# Side-chain substitutions in a minibinder against BCG9842_A0044

The target was the putative regulatory protein BCG9842_A0044 from Bacillaceae.

Target sequence: MNNNIHFVDIGFSNYVDAGKILTVNRPDSSPIKRSLQHAKEAGRFLDLTQGKKTRSIITQSSNTGLIFTASAVQTSTIMNRIRETEVKQSKRMAGKLIEKSVEVGNQ

Starting binder sequence: SDAFEITTLRLTAKEVKDRRKFVEKVAEKMPSLSLENILQFLEGALPSLEEKDSDIVTLTMIGDEVTMTVSPAN

Backbone model:
């Protein structure tokens, strides 16, 4: 498996690394609300809603700690886009394996 | 320590598609990223840049997490 980055569209042409997404949450979840307050104070919050209603909160890992991103896209839509990205990556990896087999074979 | 830095780099889509230009600009702005990481970002970004060469690509980096924003030039 490669360490390729898969970007997922989270609205308004904002893309995040799917491999760094830990959770996709509704914004009215009580644990998320408390975490958001601390994240905003620590500068670990990205608001990518362009002023529209927040419909999801995405938590992301990084080598410096958790990141919280607000999106105007519903949680189910983001989850579907994550699945679509995984399908595209599987096809790409299969294509690379075919190219490698042809390169080694009698072509 | 718990240093939290956000680094922002703006490129045109044409510059992102120019492999050498992309590597040079990212390495200058983010000297701690390895060449392998920079090339992984590029490979991940290219499928989303089927649009105009004049589109603006903004990379927002927090540690090793990258958020990419694509917007029109005007």
């Amino acid at each position: 498996m490669n360490n390729n980055i898969h970007f997922v569209d989270i609205g308004f042409s904002n893309y995040v690394d799917a491999g760094k997404i830990l959770t996709v949450n509704r914004p009215d979840s009580s644990p998320i609300k408390r975490s958001l307050q601390h994240a905003k104070e620590a500068g670990r919050f990205l608001d990518l809603t362009q002023g529209k209603k927040t419909r999801s909160i995405i938590t992301q890992s990084s080598n410096t700690g958790l990141i919280f991103t607000a999106s105007a896209v519903q949680t189910s839509t983001i989850m579907n886009r994550i699945r679509e990205t995984e399908v595209k990556q599987s096809k790409r990896m299969a294509g690379k394996l075919i190219e490698k087999s042809v390169e080694v074979g009698n072509q | 320590s718990d240093a939290f830095e956000i680094t922002t780099l703006r490129l045109t889509a044409k510059e992102v598609k120019d492999r050498r230009k992309f590597v040079e600009k990212v390495a200058e702005k983010m000297p701690s990223l390895s060449l392998e990481n920079i090339l992984q970002f590029l490979e991940g970004a290219l499928p989303s840049l089927e649009e105009k060469d004049s589109d603006i690509v903004t990379l927002t980096m927090i540690g090793d997490e990258v958020t990419m924003t694509v917007s029109p030039a005007n």

All structures and binding outcomes here were computed, and none was tested by experiment.

## Trial 1: Asp64→Gln

Binder Asp64, in a loop, formed a salt bridge with target Lys20 and hydrogen bonds with target Asn63. With glutamine there, the design was predicted to bind worse, so the starting sequence remained the working design. The variant could not be placed reliably on the target. Glutamine is both longer and uncharged, and either difference may have mattered.

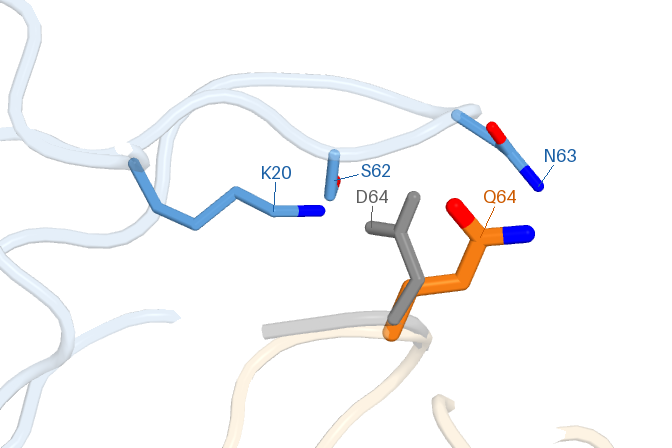
Asp64→Gln, with the old side chain in gray, the new one in orange, and target Lys20, Ser62 and Asn63 in blue. Only one of the repeated predictions is pictured each time, with dashes for its possible hydrogen bonds; the text follows the consensus of the predictions, so the two can differ.

## Trial 2: Val66→Trp

Val66, on the binder's third strand, only grazed target Phe7, Tyr15, Val16 and Asp17. Substituting tryptophan made predicted binding worse. No dependable model of the complex emerged, though the large indole ring may simply have lacked room.

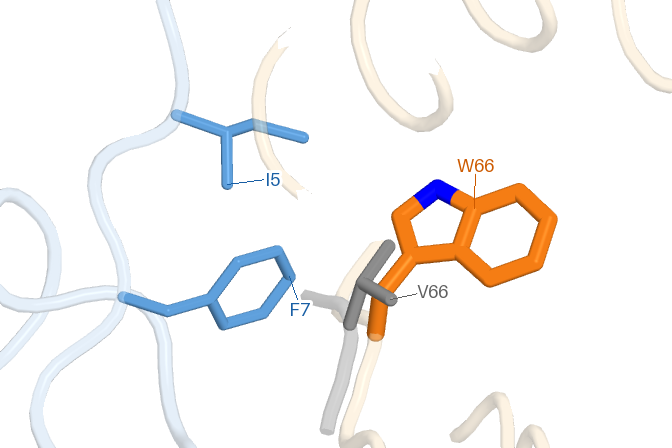
Val66→Trp, shown with target Ile5 and Phe7.

## Trial 3: Phe41→Ile

Phe41, in the binder's third helix, rested against target Ile5. The isoleucine variant was predicted to bind far better and became the working design.

Ile41 touched both Ile5 and Phe7 of the target. Meanwhile, binder Gln40 lost its contact with target Ile5, and binder Glu43 lost its salt bridge to target Arg92. A compact, branched side chain probably fitted this hydrophobic patch better than a flat ring, enough to outweigh those losses.

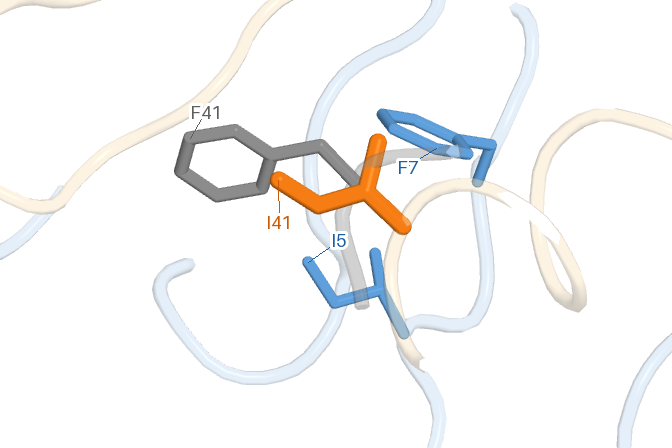
Phe41→Ile, shown with target Ile5 and Phe7.

## Trial 4: Asp64→Arg

In the new working design, binder Asp64 still paired with target Lys20 and lay against target Ser62 and Asn63. Arginine in its place was predicted to bind far worse, and gave no trustworthy bound arrangement. A long, positive side chain near a lysine would plausibly turn attraction into repulsion.

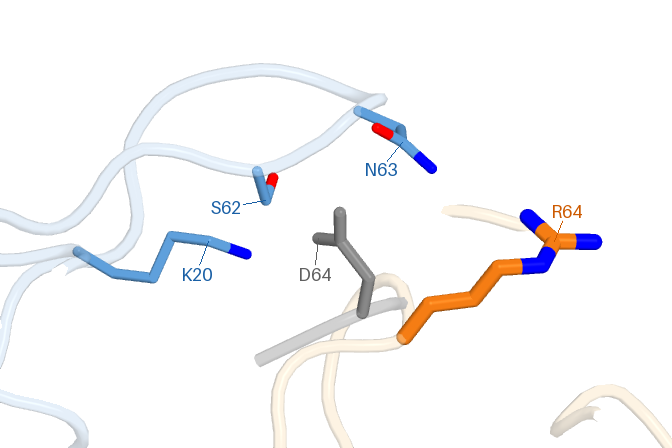
Asp64→Arg, shown with target Lys20, Ser62 and Asn63.

## Trial 5: Asn37→His

Asn37, in the binder's third helix, had no lasting contact with the target. The histidine variant was predicted to bind worse. His37 brushed target Ile5, while binder Gln40 traded its packing against target Asn4 for Ile5. These small shifts did not clearly explain the result.

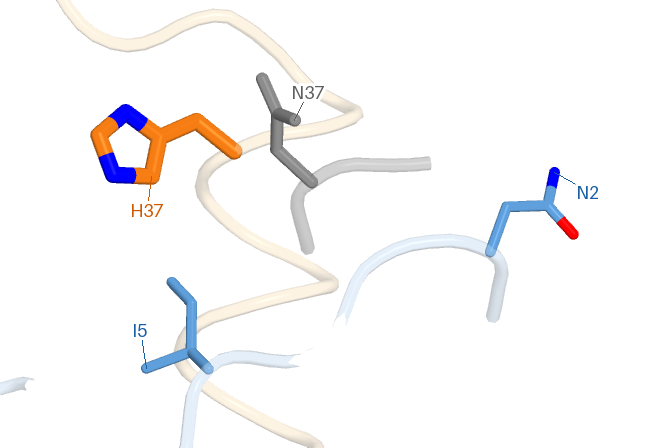
Asn37→His, shown with target Asn2 and Ile5.

## Trial 6: Asp64→Leu

Leucine replaced binder Asp64, the loop residue beside target Lys20, Ser62 and Asn63. Predicted binding was far worse, and the binder's position was too uncertain to assign contacts. Leucine branches much as aspartate does, but its nonpolar side chain was probably a poor match for these polar neighbors.

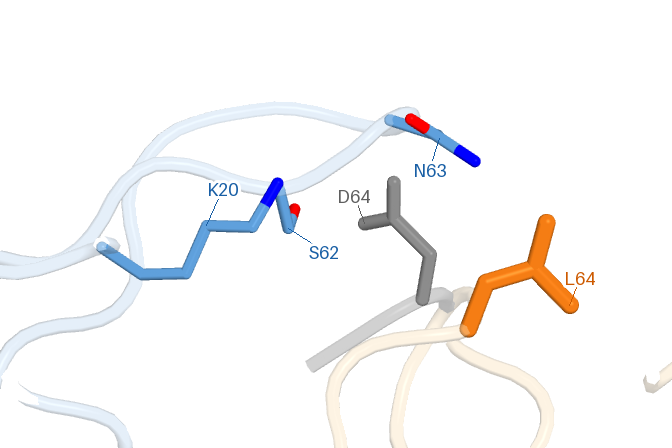
Asp64→Leu, shown with target Lys20, Ser62 and Asn63.

## Trial 7: Ile62→Val

Ile62, on the binder's second strand, nestled against target Leu46 and Ile67. Shortening it to valine gave a design predicted to bind far worse. Val62 kept the contact with Ile67 but no longer reached Leu46, suggesting that even one carbon's worth of hydrophobic bulk mattered here.

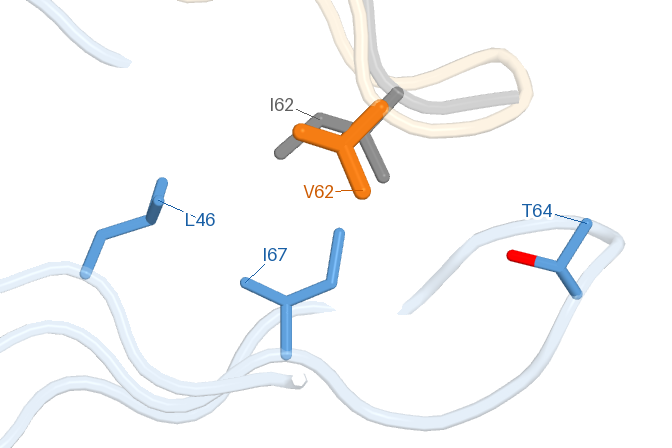
Ile62→Val, shown with target Leu46, Thr64 and Ile67.

## Trial 8: Asp64→Asn

Binder Asp64, with its salt bridge to target Lys20 and hydrogen bonds to target Asn63, was changed to asparagine. This variant was predicted to bind far worse and had no reliable placement on the target. Asparagine keeps nearly the same shape without the charge, so the loop seemed to depend on that charge in this working design.

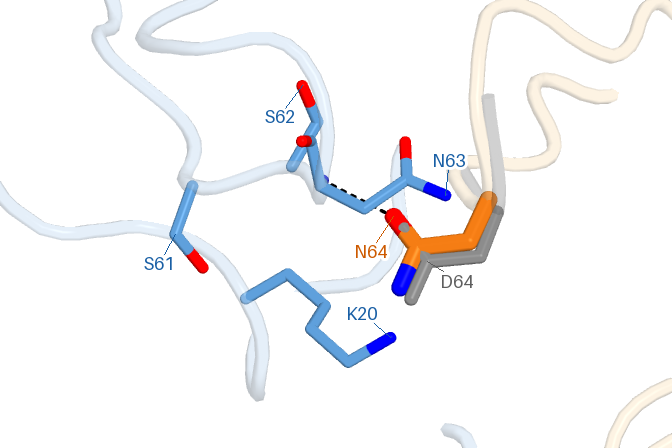
Asp64→Asn, shown with target Lys20, Ser61, Ser62 and Asn63.

## Trial 9: Gly63→Gln

Gly63, in the same binder loop, made only glancing contact with target Asn63 and Thr64. With glutamine, the design was predicted to bind far worse. The modelled complex was too uncertain to interpret. Glycine allows backbone angles that other residues resist, and the loop may have needed that freedom to turn.

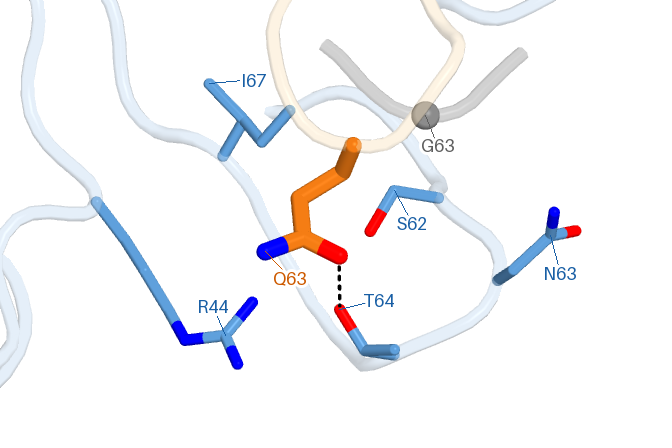
Gly63→Gln, shown with target Arg44, Ser62, Asn63, Thr64 and Ile67.

## Trial 10: Glu65→Asn

Glu65, on the binder's third strand, leaned on target Lys20 and Ile67 and formed hydrogen bonds with target Gln60 and the backbone of target Asp17. The asparagine variant was predicted to bind better and was carried forward.

Asn65 kept the Lys20, Ile67 and Gln60 contacts but bonded to the backbone of target Ser61 instead of Asp17. The shorter amide may have suited this polar site better, although the changes spread widely. Binder Asn37 gained contact with target Ile5, and binder Gln40 left target Asn3 while gaining hydrogen bonds to target Asn4 and Ile5. Binder Ile62 lost contact with target Leu46, and binder Asp64 lost its salt bridge to Lys20.

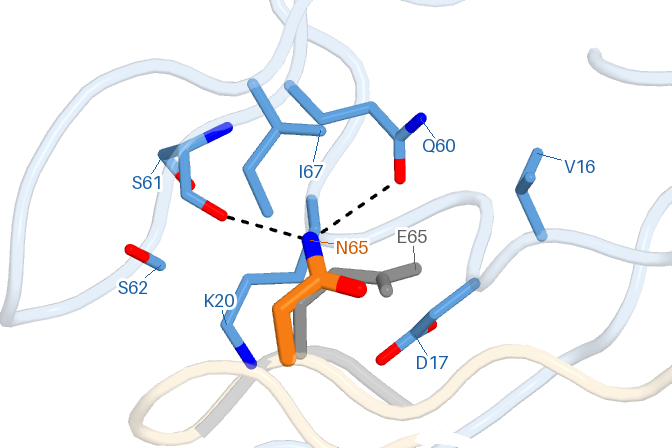
Glu65→Asn, shown with target Val16, Asp17, Lys20, Gln60, Ser61, Ser62 and Ile67.

## Trial 11: Met68→Ser

Met68, on the binder's third strand, lay against target Phe7 and Tyr15 and shared a backbone hydrogen bond with Tyr15. Serine here made predicted binding far worse. Ser68 retained that bond and the Phe7 contact but no longer packed against Tyr15, and binder Val70 lost its backbone bond to target Ser13. New packing by binder Thr69 and Val70 apparently could not make up for removing a long nonpolar side chain from the two rings.

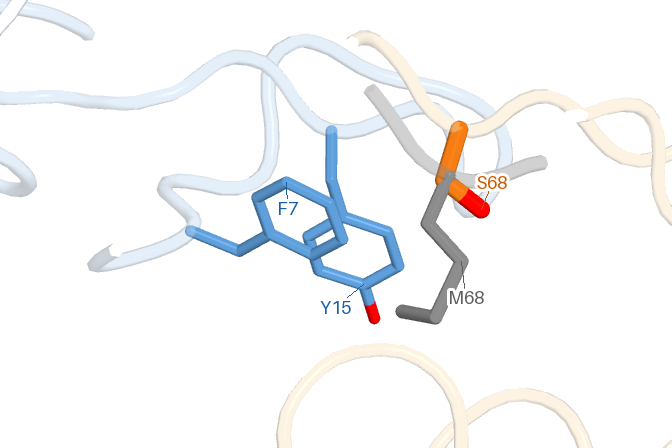
Met68→Ser, shown with target Phe7 and Tyr15.

## Trial 12: Met68→Ile

Isoleucine next took the place of binder Met68 against target Phe7 and Tyr15. The design was predicted to bind far worse. Ile68 kept the same partners, and only the contact between binder Thr67 and target Val16 disappeared, which hardly explained so large a drop. Perhaps flexible, unbranched methionine followed the aromatic surfaces in a way that isoleucine could not.

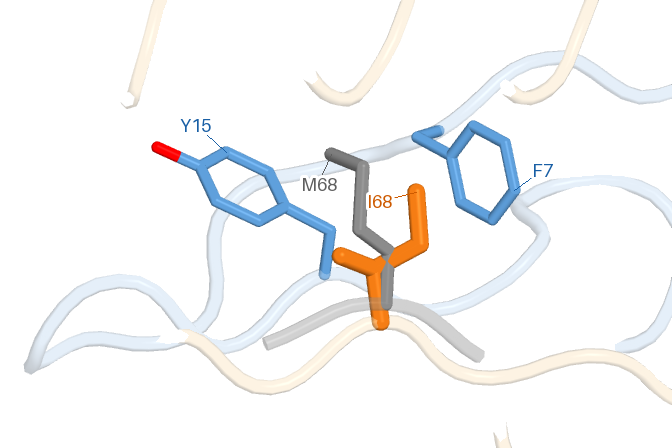
Met68→Ile, shown with target Phe7 and Tyr15.

## Trial 13: Asp64→Asn

Asparagine was tried again at binder position 64, now beside Asn65. Here Asp64 touched target Ser62 and Asn63 and formed hydrogen bonds with the latter. The variant was predicted to bind about as well, and the working design kept aspartate.

Asn64 preserved all those contacts. Unlike in trial 8, there was no salt bridge to target Lys20 to lose, which probably explained the difference. The cost of a substitution can depend on its neighbors.

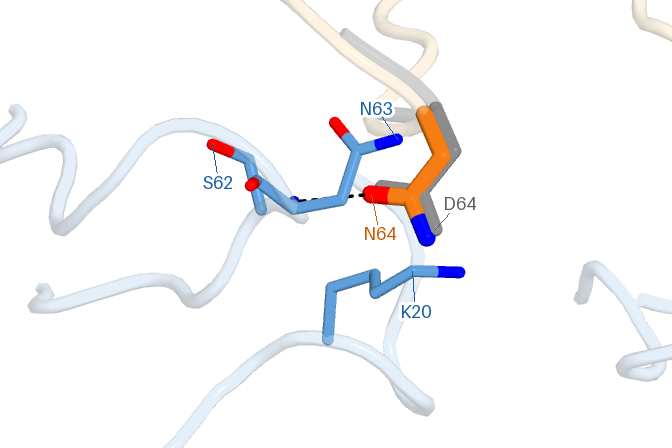
Asp64→Asn, shown with target Lys20, Ser62 and Asn63.

## Trial 14: Phe4→Asp

Phe4, in a loop near the binder's N terminus, sat against target Gly43, Arg44 and Ile67. The aspartate variant was predicted to bind worse. Asp4 found no stable partner, not even the positive Arg44, and binder Thr67 lost contact with target Val16. The ring had likely supplied packing surface that a small charged group could not replace.

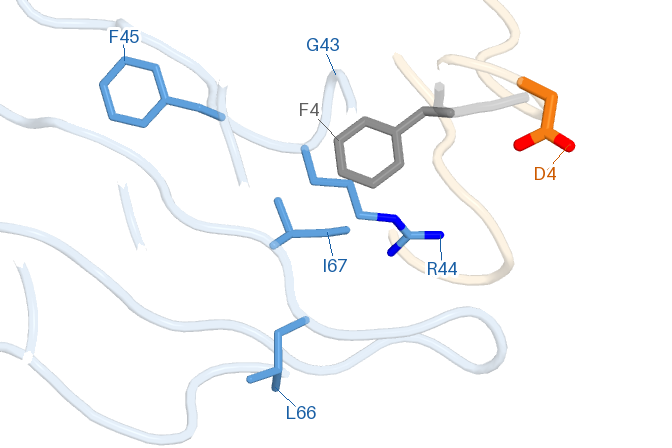
Phe4→Asp, shown with target Gly43, Arg44, Phe45, Leu66 and Ile67.

## Trial 15: Ile41→Arg

Binder Ile41 covered target Ile5 and Phe7 from the third helix. With arginine there, predicted binding was worse.

Arg41 touched target Asn3 and Ile5, made a backbone hydrogen bond with Ile5 and formed a salt bridge with target Asp17, but it left Phe7 and came close to the like charge of target Lys20. Binder Leu42 took up contact with Ile5 and Phe7, and binder Asp64 regained its salt bridge, while binder Asn37 and Gln40 lost contacts. Repulsion and disturbed helix packing may have outweighed the gains.

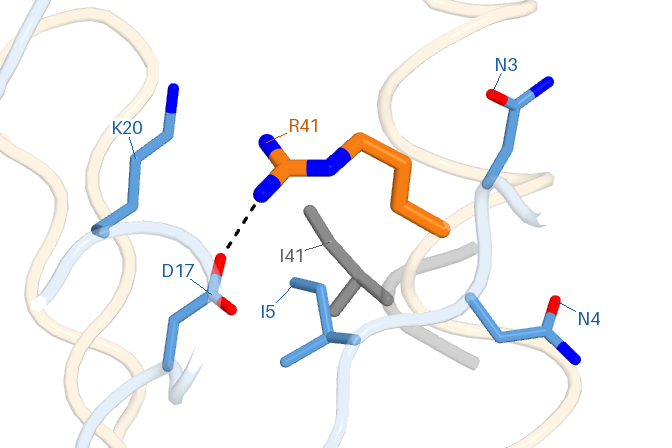
Ile41→Arg, with the old binder laid onto the new pose, shown with target Asn3, Asn4, Ile5, Asp17 and Lys20.

## Trial 16: Asp64→Gly

Glycine replaced binder Asp64 beside target Ser62 and Asn63. The result was predicted to bind worse. Gly64 only skimmed Asn63, and although binder Gly63 picked up a backbone bond to that residue, binder Asn65 lost its hydrogen bond to target Gln60. Even without the salt bridge, a short polar side chain seemed to help hold the loop in place.

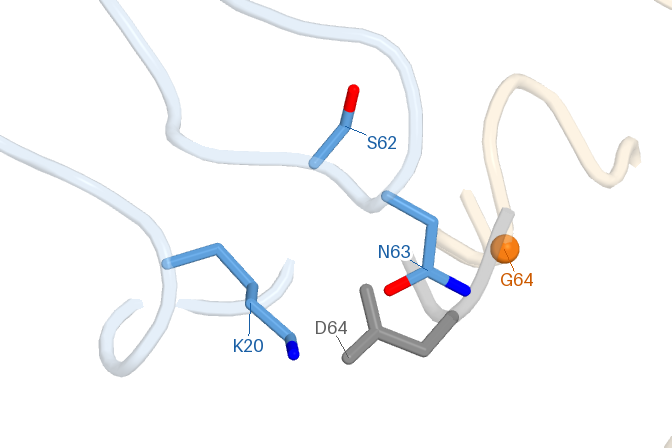
Asp64→Gly, shown with target Lys20, Ser62 and Asn63.

## Trial 17: Ile62→Thr

Binder Ile62, on the second strand, now packed against target Ile67 alone. Changing it to threonine worsened predicted binding. Thr62 still touched Ile67, and binder Asp64 recovered its salt bridge to target Lys20, so the contacts did not account for the decline. As with valine, reduced hydrophobic bulk was a plausible cause.

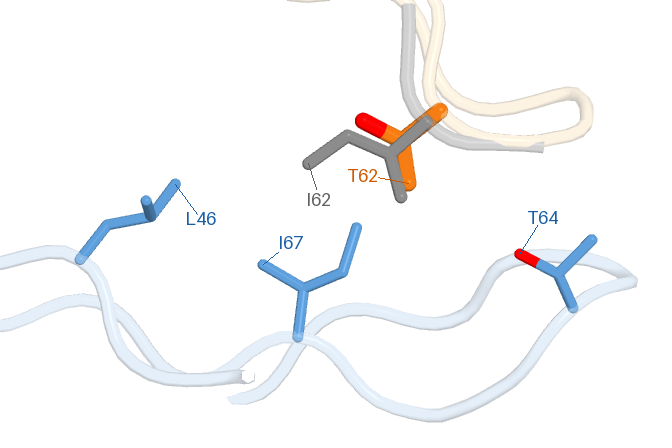
Ile62→Thr, shown with target Leu46, Thr64 and Ile67.

## Trial 18: Ser48→Ala

Ser48, in the binder's third helix, touched target Tyr15 and formed a hydrogen bond with it. The alanine variant was predicted to bind better and became the working design.

Ala48 stayed against Tyr15 without the hydrogen bond. One helical turn away, binder Lys52 gained a salt bridge to target Asp9 and contact with target Ser13. Alanine favors helices and buries easily against a ring, which, together with the new Lys52 contacts, may have more than repaid the lost bond.

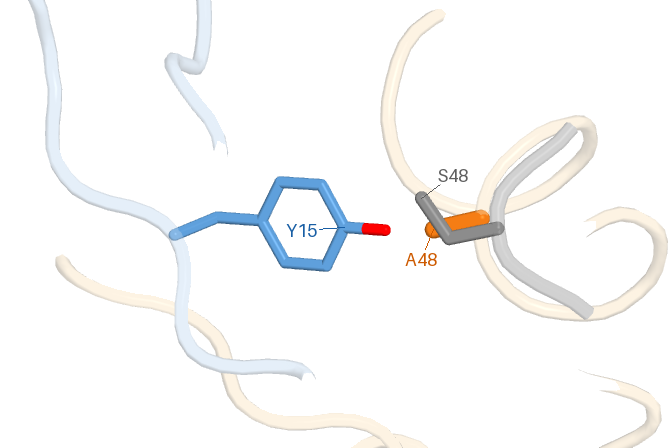
Ser48→Ala, shown with target Tyr15.

## The design with Phe41→Ile + Ser48→Ala + Glu65→Asn

The best design overall carried these three substitutions. It was predicted to bind far better than the starting binder, and its interface was modelled with confidence.

Final binder sequence: SDAFEITTLRLTAKEVKDRRKFVEKVAEKMPSLSLENILQILEGALPALEEKDSDIVTLTMIGDNVTMTVSPAN

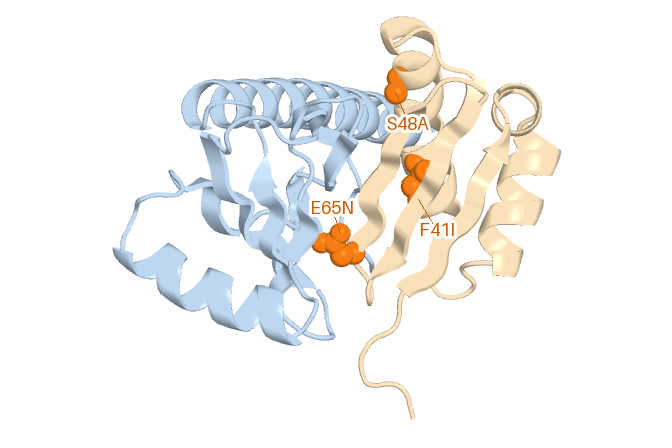
The whole final complex, with the target in pale blue, the binder in pale orange and the side chains that differ from the start as orange spheres.

## What this target wants from a binder

The predictions favored well-fitted nonpolar side chains against target Ile5, Phe7 and Tyr15: isoleucine at binder position 41, alanine at 48 and methionine at 68. Shape appeared to matter as well as hydrophobicity, since Phe41 and Ile68 both fared far worse. Binder Ile62 was preferred to smaller residues against target Ile67, and binder Phe4 to aspartate beside target Arg44.

Among polar contacts, the favored design paired the backbone of binder Met68 and Val70 with target Tyr15 and Ser13, and set binder Lys52 beside target Asp9. Near target Lys20 and Gln60 through Asn63, the predictions favored binder Gly63, Asp64 and Asn65. Asparagine was tolerated at position 64 only in the design that also carried Asn65.

The binder substitutions to avoid, on these predictions, were tryptophan at 66, glutamine at 63, histidine at 37, arginine at 41, serine or isoleucine at 68, and a long, nonpolar or absent side chain at 64. Extra salt bridges and hydrogen bonds did not by themselves mean better predicted binding.